Designing a minibinder against a VapC family toxin

The target is a bacterial VapC family toxin from a type II toxin-antitoxin system.

Target sequence: MKGKMPGTYLLDTAPLIYLMSNEDSVPSAVRRELADPGSEVFYSQISLWEIQIKYQLGKLPMSDEPAVVLPRELARYGFTKLDLTDAGIFGLSRLPSVHRDPFDRLLIVQAKLTGSTLVSPDKIFSKYPITIFW

Starting binder sequence: MIEPQHPAIQEGEARVHRLEDEAEAIGIEYEDWTPEEQAVADRMDDAYDEVFQLQKNDENNSPEERARIVAALHREADAFEAVIAELRRRQ

The two are predicted to dock like this:
Amino acid sequence: MKGKMPGTYLLDTAPLIYLMSNEDSVPSAVRRELADPGSEVFYSQISLWEIQIKYQLGKLPMSDEPAVVLPRELARYGFTKLDLTDAGIFGLSRLPSVHRDPFDRLLIVQAKLTGSTLVSPDKIFSKYPITIFW
Amino acid sequence: MIEPQHPAIQEGEARVHRLEDEAEAIGIEYEDWTPEEQAVADRMDDAYDEVFQLQKNDENNSPEERARIVAALHREADAFEAVIAELRRRQ
């Protein structure tokens, strides 16, 4: 009998922020799956870039600079960095023009290229040919 | 630590997740809920999405708009609690 299969996950920026601020903003089923030792959980440099921008604009207060907070929290969770590659960038040309957010669009390409399930509450991602978990 | 810029939004989101967990634990499938119960669940889901979009697109909203939309989420969550109570009674 097939039990629950471990998955490969890519975190959208919002869940990454929630996990570092208030975990209760992430559904308990999602938190359990991300904590499962059989799961591969990735974060993207795109999310680090988006967080850095929001921090500099004063929209995301933090206890210290992102360069201090983010590596520490990512290490604590054991999330694996998923590098942005040339293929990830050029893959944008094969993506439907559903919306314009460049951070979202690059995350979608990264999820497609790695076969990862994108972890996000944002319903806009359901309009793309990727698997969403929330 | 990252500080929530709008704690009321995150509190509302957390409430929704707790209520969804409670509903799932009852074990009655959404398809077996009444149309009225389904409509309540759908409205709460729509309100949740609206709250999320406010936080994601923060730079063009006001504190008054945020308060109104968060209050709307709690009203839909209150209605969903009544659905949960009814589902528990039927089980």

All structures and outcomes here are computed predictions, and none has been tested by experiment.

Step 1. What happens if the binder changes from Y to V at position 48, in helix 2? Prediction: A large loss in binding. In the parent, the best design so far, Y48 rests against target P121 and hydrogen-bonds to target W134. With valine, the binder cannot be placed reliably, which suggests that the long aromatic side chain helps anchor it.

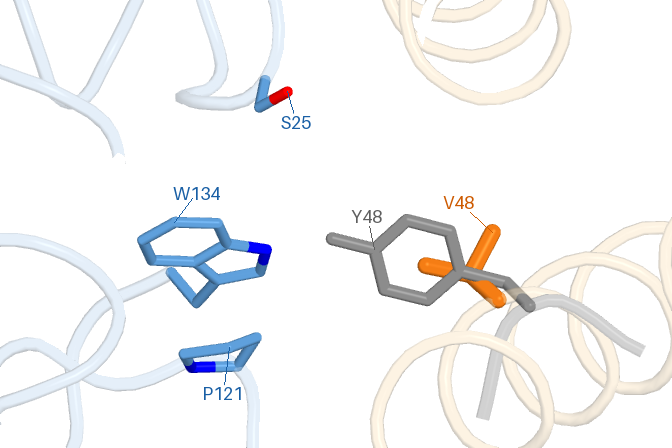
Y to V at position 48 near target S25, P121 and W134, with the old side chain gray, the new one orange and target residues blue. Only one of the repeated predictions is pictured each time, with dashes for its possible hydrogen bonds; some don't hold up in repeat predictions, and the text doesn't count them.

Step 2. How does I to L at position 2, in the binder's opening loop, fare? Prediction: It is expected to weaken binding. Binder I2 nestles among target I17, M20, S21, L60 and M62, and shares a backbone hydrogen bond with M20. Leucine is similarly hydrophobic, but this variant's placement is too uncertain for contacts to explain the loss.

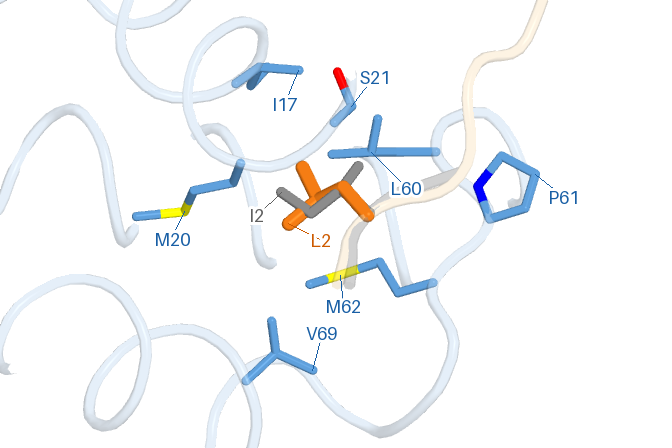
I to L at position 2, near target I17, M20, S21, L60 and M62.

Step 3. What about E to M at position 13, in helix 1, together with E to D at position 59, in a loop? Prediction: A large gain, and this design becomes the parent. Binder M13 lies against target Y18, replacing glutamate's hydrogen bond with nonpolar contact. Binder D59 forms a salt bridge with target K59, which E59 only grazed. Binder Q10 also gains contact with target Y18. Either change could be responsible, since neither is tried alone.

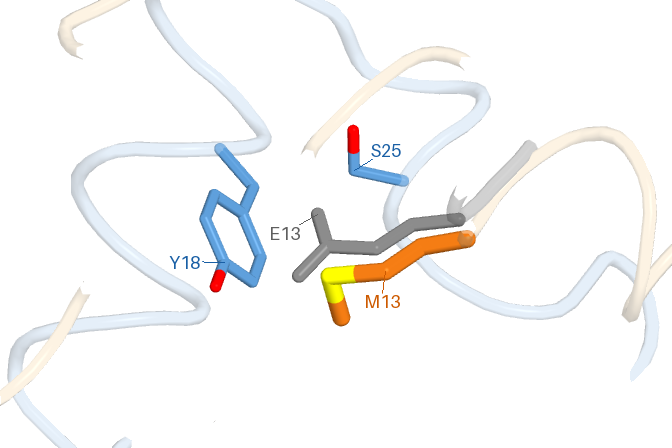
E to M at position 13, with target Y18 and S25.

Step 4. Does Q to E at position 10, in helix 1, alter binding? Prediction: Little difference, so the parent stays. Both side chains touch target Y18 and S25 and hydrogen-bond to target S21 and S25. Their similar shapes may matter more here than charge.

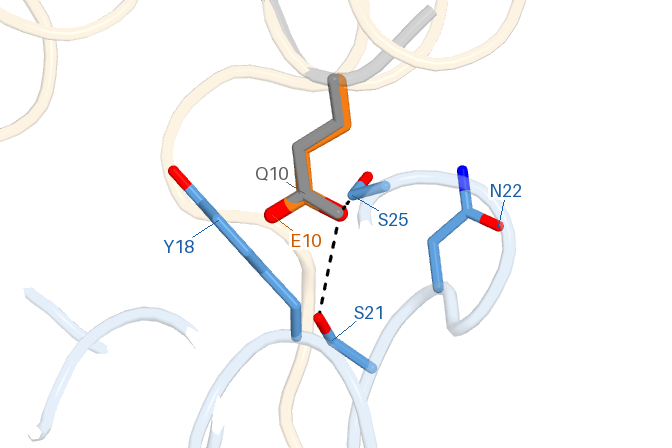
Q to E at position 10, with target Y18, S21, N22 and S25.

Step 5. What follows from M to L at position 13? Prediction: The variant is expected to be a much weaker binder. Leucine scarcely reaches target Y18, and neighboring contacts rearrange, with binder A14 and H17 losing interactions with target D24. Methionine's longer, flexible chain probably fits the ring in a way that branched leucine cannot.

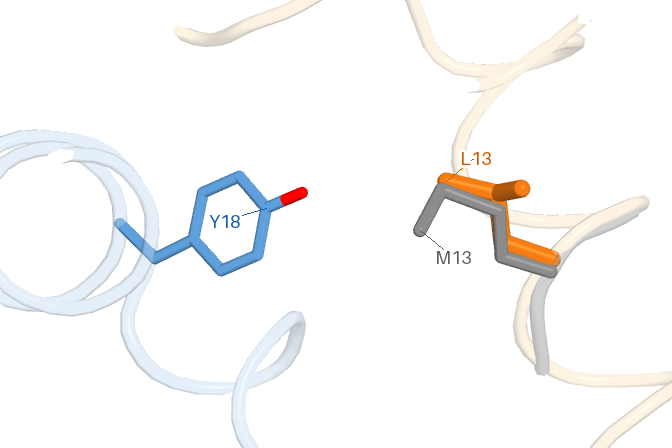
M to L at position 13 beside target Y18, with the old binder laid onto the new pose.

Step 6. What does Y to S at position 48 do? Prediction: It greatly weakens modelled binding. Serine keeps a hydroxyl group but loses the hydrogen bond to target W134 and makes no lasting target contact. Taken with the valine result, this suggests that the position needs tyrosine's reach and bulk.

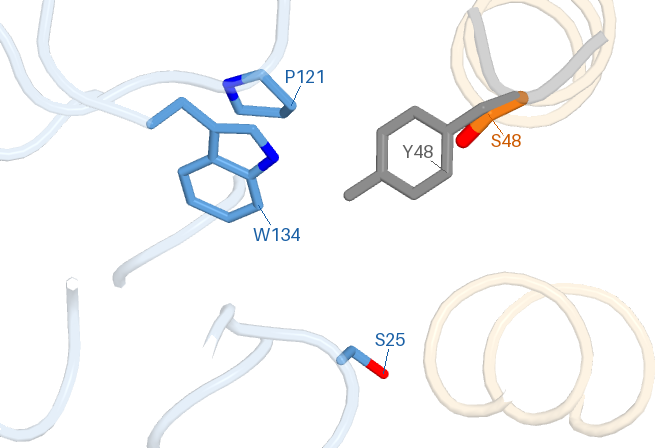
Y to S at position 48, with target S25, P121 and W134.

Step 7. How does L to A at position 54, in helix 2, turn out? Prediction: It is expected to strengthen binding, and is carried forward. Neither residue has a steady contact with the target, and elsewhere binder I2 loses touch with target I17. The contacts do not explain the gain.

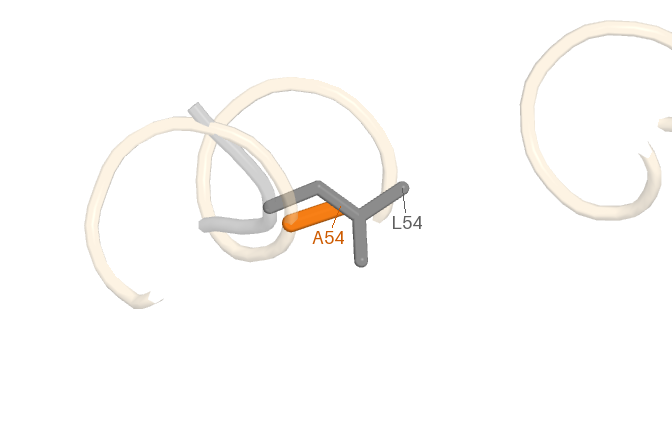
L to A at position 54, with no target residue close enough to draw.

Step 8. What comes of Q to N at position 5, in the opening loop? Prediction: A large loss. Binder Q5 only brushes target K54 and K59, whereas the shorter N5 hydrogen-bonds to the backbone of target K59. The cause of the loss is unclear, but an added hydrogen bond evidently does not guarantee a better design.

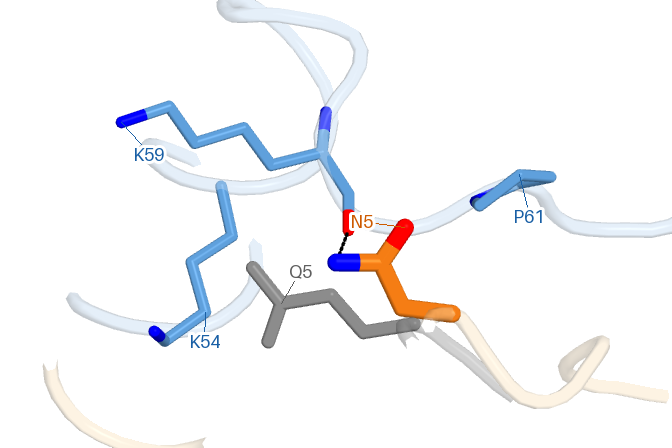
Q to N at position 5, with target K54, K59 and P61.

Step 9. What is the effect of F to L at position 52, in helix 2? Prediction: Binding is expected to be much weaker. The ring of binder F52 contacts target A14, Y18, P121 and D122, while leucine retains only P121. The smaller side chain probably leaves this site underfilled.

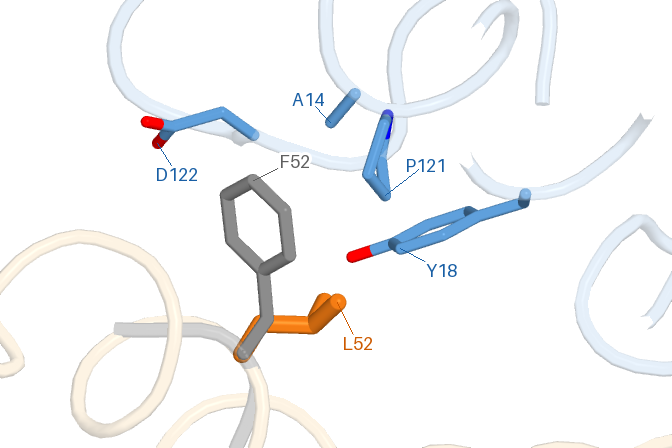
F to L at position 52, with target A14, Y18, P121 and D122.

Step 10. How does the binder respond to A to R at position 14, in helix 1? Prediction: Binding stays about level, and alanine is retained. Arginine keeps the contact with target D24 and adds packing and a hydrogen bond with target S25. Binder Q10, however, gives up interactions with target S21 and S25, so gains and losses may cancel.

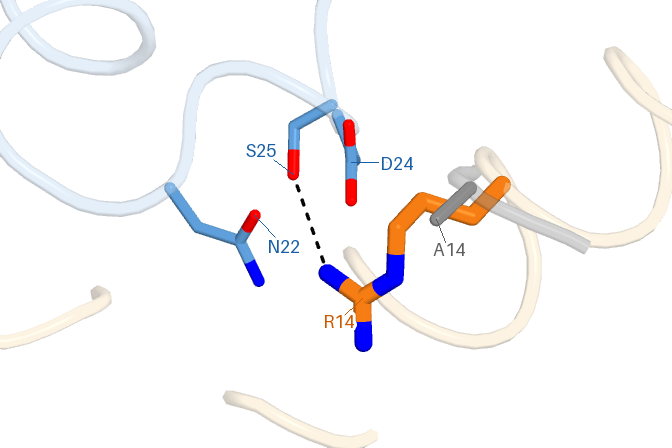
A to R at position 14, with target N22, D24 and S25.

Step 11. What about Q to D at position 55, in helix 2? Prediction: A gain, making this the new parent. Both residues hydrogen-bond to target Y18, but charged aspartate may be a better acceptor for the tyrosine hydroxyl. New contacts elsewhere could also contribute: binder Q5 meets target K59, binder M13 meets target S25, and binder Q10 bonds to the backbone of target N22.

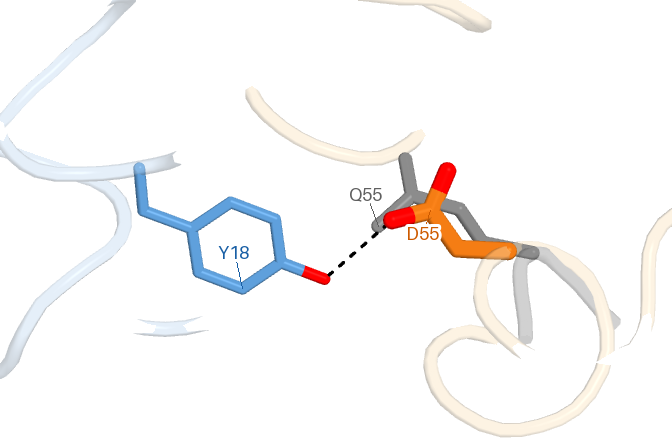
Q to D at position 55, with target Y18.

Step 12. Does I to V at position 84, in helix 3, affect binding? Prediction: No appreciable difference, and the parent stands. Neither side chain makes steady contact with the target, so trimming one carbon presumably leaves the interface alone.

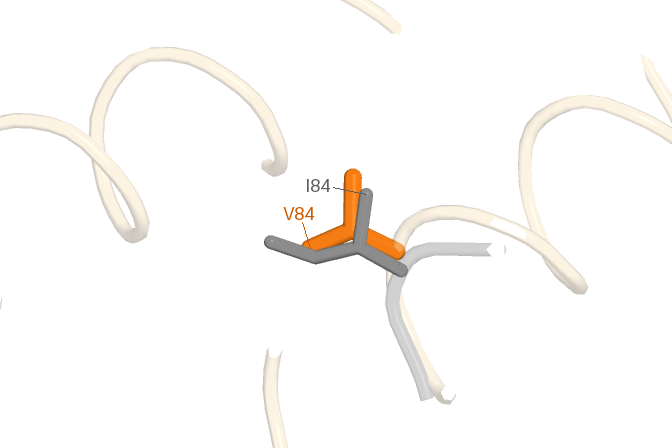
I to V at position 84, with no target residue close enough to draw.

Step 13. What happens with F to R at position 52? Prediction: The design is expected to be a weaker binder. Arginine still touches target P121 and D122, and adds a salt bridge with D122 and a hydrogen bond to target Y18. However, packing against target A14 and Y18 disappears, as does the hydrogen bond from binder Q53 to target D122. The polar gains seem not to replace the fit of the ring.

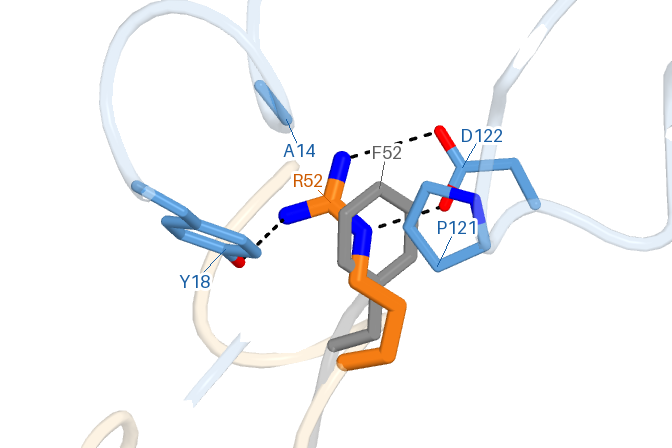
F to R at position 52, with target A14, Y18, P121 and D122.

Step 14. How does Y to R at position 30, in a binder loop, fare? Prediction: It strengthens modelled binding and joins the parent. Neither residue holds a contact with the target, so the interface offers no explanation.

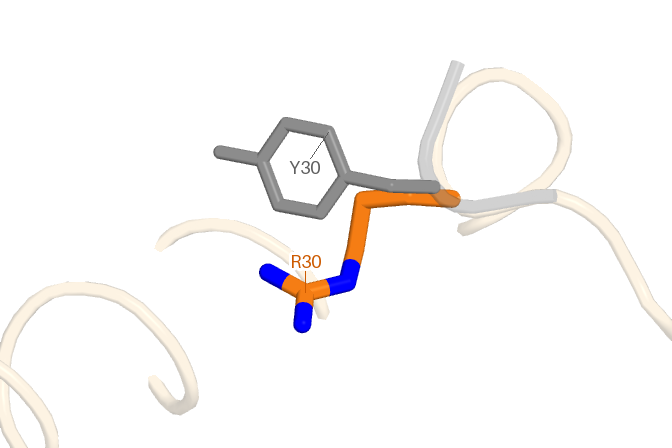
Y to R at position 30, with no target residue close enough to draw.

Step 15. What does E to L at position 3, in the opening loop, do? Prediction: Binding is essentially unchanged, so glutamate stays. Both residues lie against target P61 and share a backbone-to-backbone hydrogen bond with it. That bond needs no particular side chain, which may explain the tolerance.

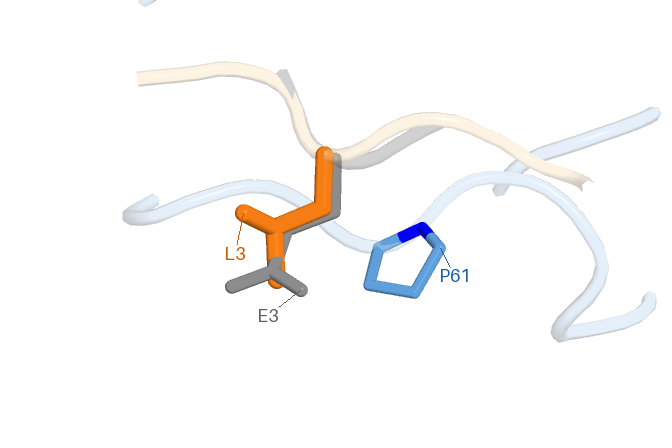
E to L at position 3, with target P61.

Step 16. What if I to L at position 2 comes with P to A at position 4, in the same loop? Prediction: About the same as the parent, and neither change is kept. Binder L2 preserves contact with target M20, L60 and M62 and adds I17, while binder A4 largely loses proline's contact with target S21. Leucine alone gives a predicted loss in step 2, but the parent also differs now, so alanine cannot be credited with a rescue.

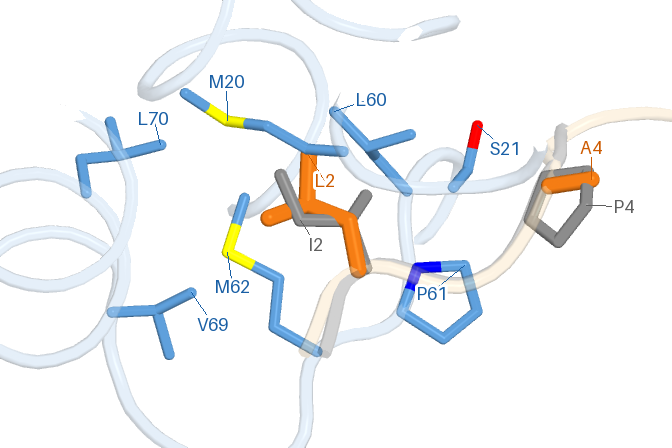
I to L at position 2 and P to A at position 4, near target M20, S21, L60 and M62.

Step 17. What follows from D to S at position 55? Prediction: A large loss. Serine hardly contacts target Y18 and loses the hydrogen bond that both aspartate and glutamine make, probably because it is too short. Binder Q10 also loses its packing with target Y18 and its hydrogen bond to target S21.

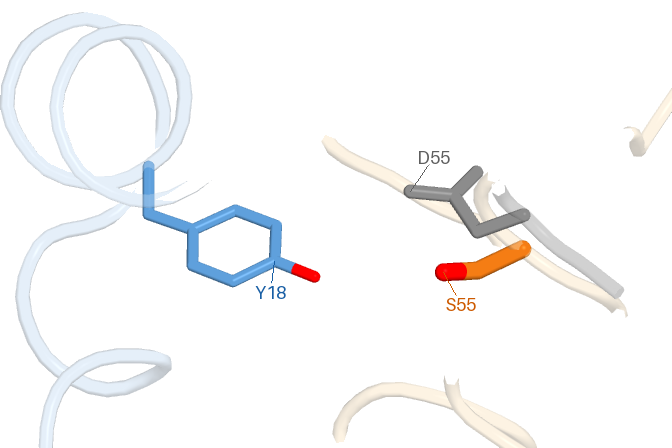
D to S at position 55, with target Y18.

The best design overall comes from step 14 and is expected to be a much stronger binder than the start. It carries E to M at position 13, Y to R at position 30, L to A at position 54, Q to D at position 55 and E to D at position 59.

Final binder sequence: MIEPQHPAIQEGMARVHRLEDEAEAIGIEREDWTPEEQAVADRMDDAYDEVFQADKNDDNNSPEERARIVAALHREADAFEAVIAELRRRQ

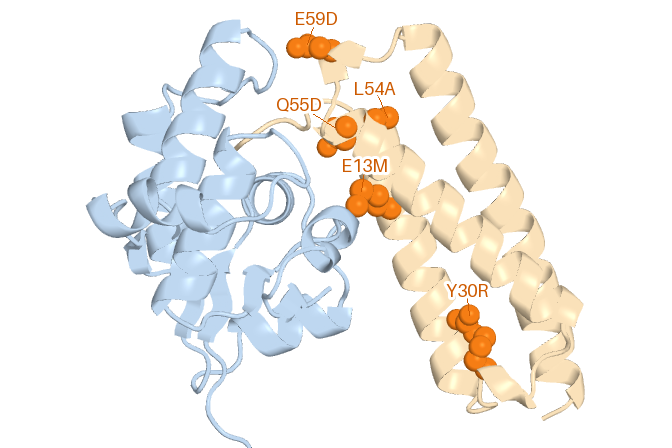
The final complex, with the target pale blue, the binder pale orange and side chains that differ from the start as orange spheres.

For this target, the predictions favor surrounding its Y18 with well-fitted binder side chains: flexible methionine at 13, an aromatic ring at 52, aspartate as a hydrogen-bond acceptor at 55, and glutamine or glutamate at 10. They also favor tyrosine at binder position 48, long enough to reach target W134.

Around this center, the modelled binder sets hydrophobic I2 against target M20, L60 and M62, and pairs its opening backbone with target P61 and S63. Complementary charges link binder D45 to target K123, binder K56 to target D104 and D122, and binder D58 and D59 to target K59. Binder A54 and R30 are favored for reasons the contacts do not reveal, while positions 3, 14 and 84 tolerate the changes tried.

The predictions argue against valine or serine at binder position 48, leucine at 13, leucine or arginine at 52, serine at 55 and asparagine at 5. Leucine at 2 brings no predicted benefit. Above all, they favor preserving the reach and shape of the side chains that meet target Y18 and W134, even when a replacement offers new polar bonds.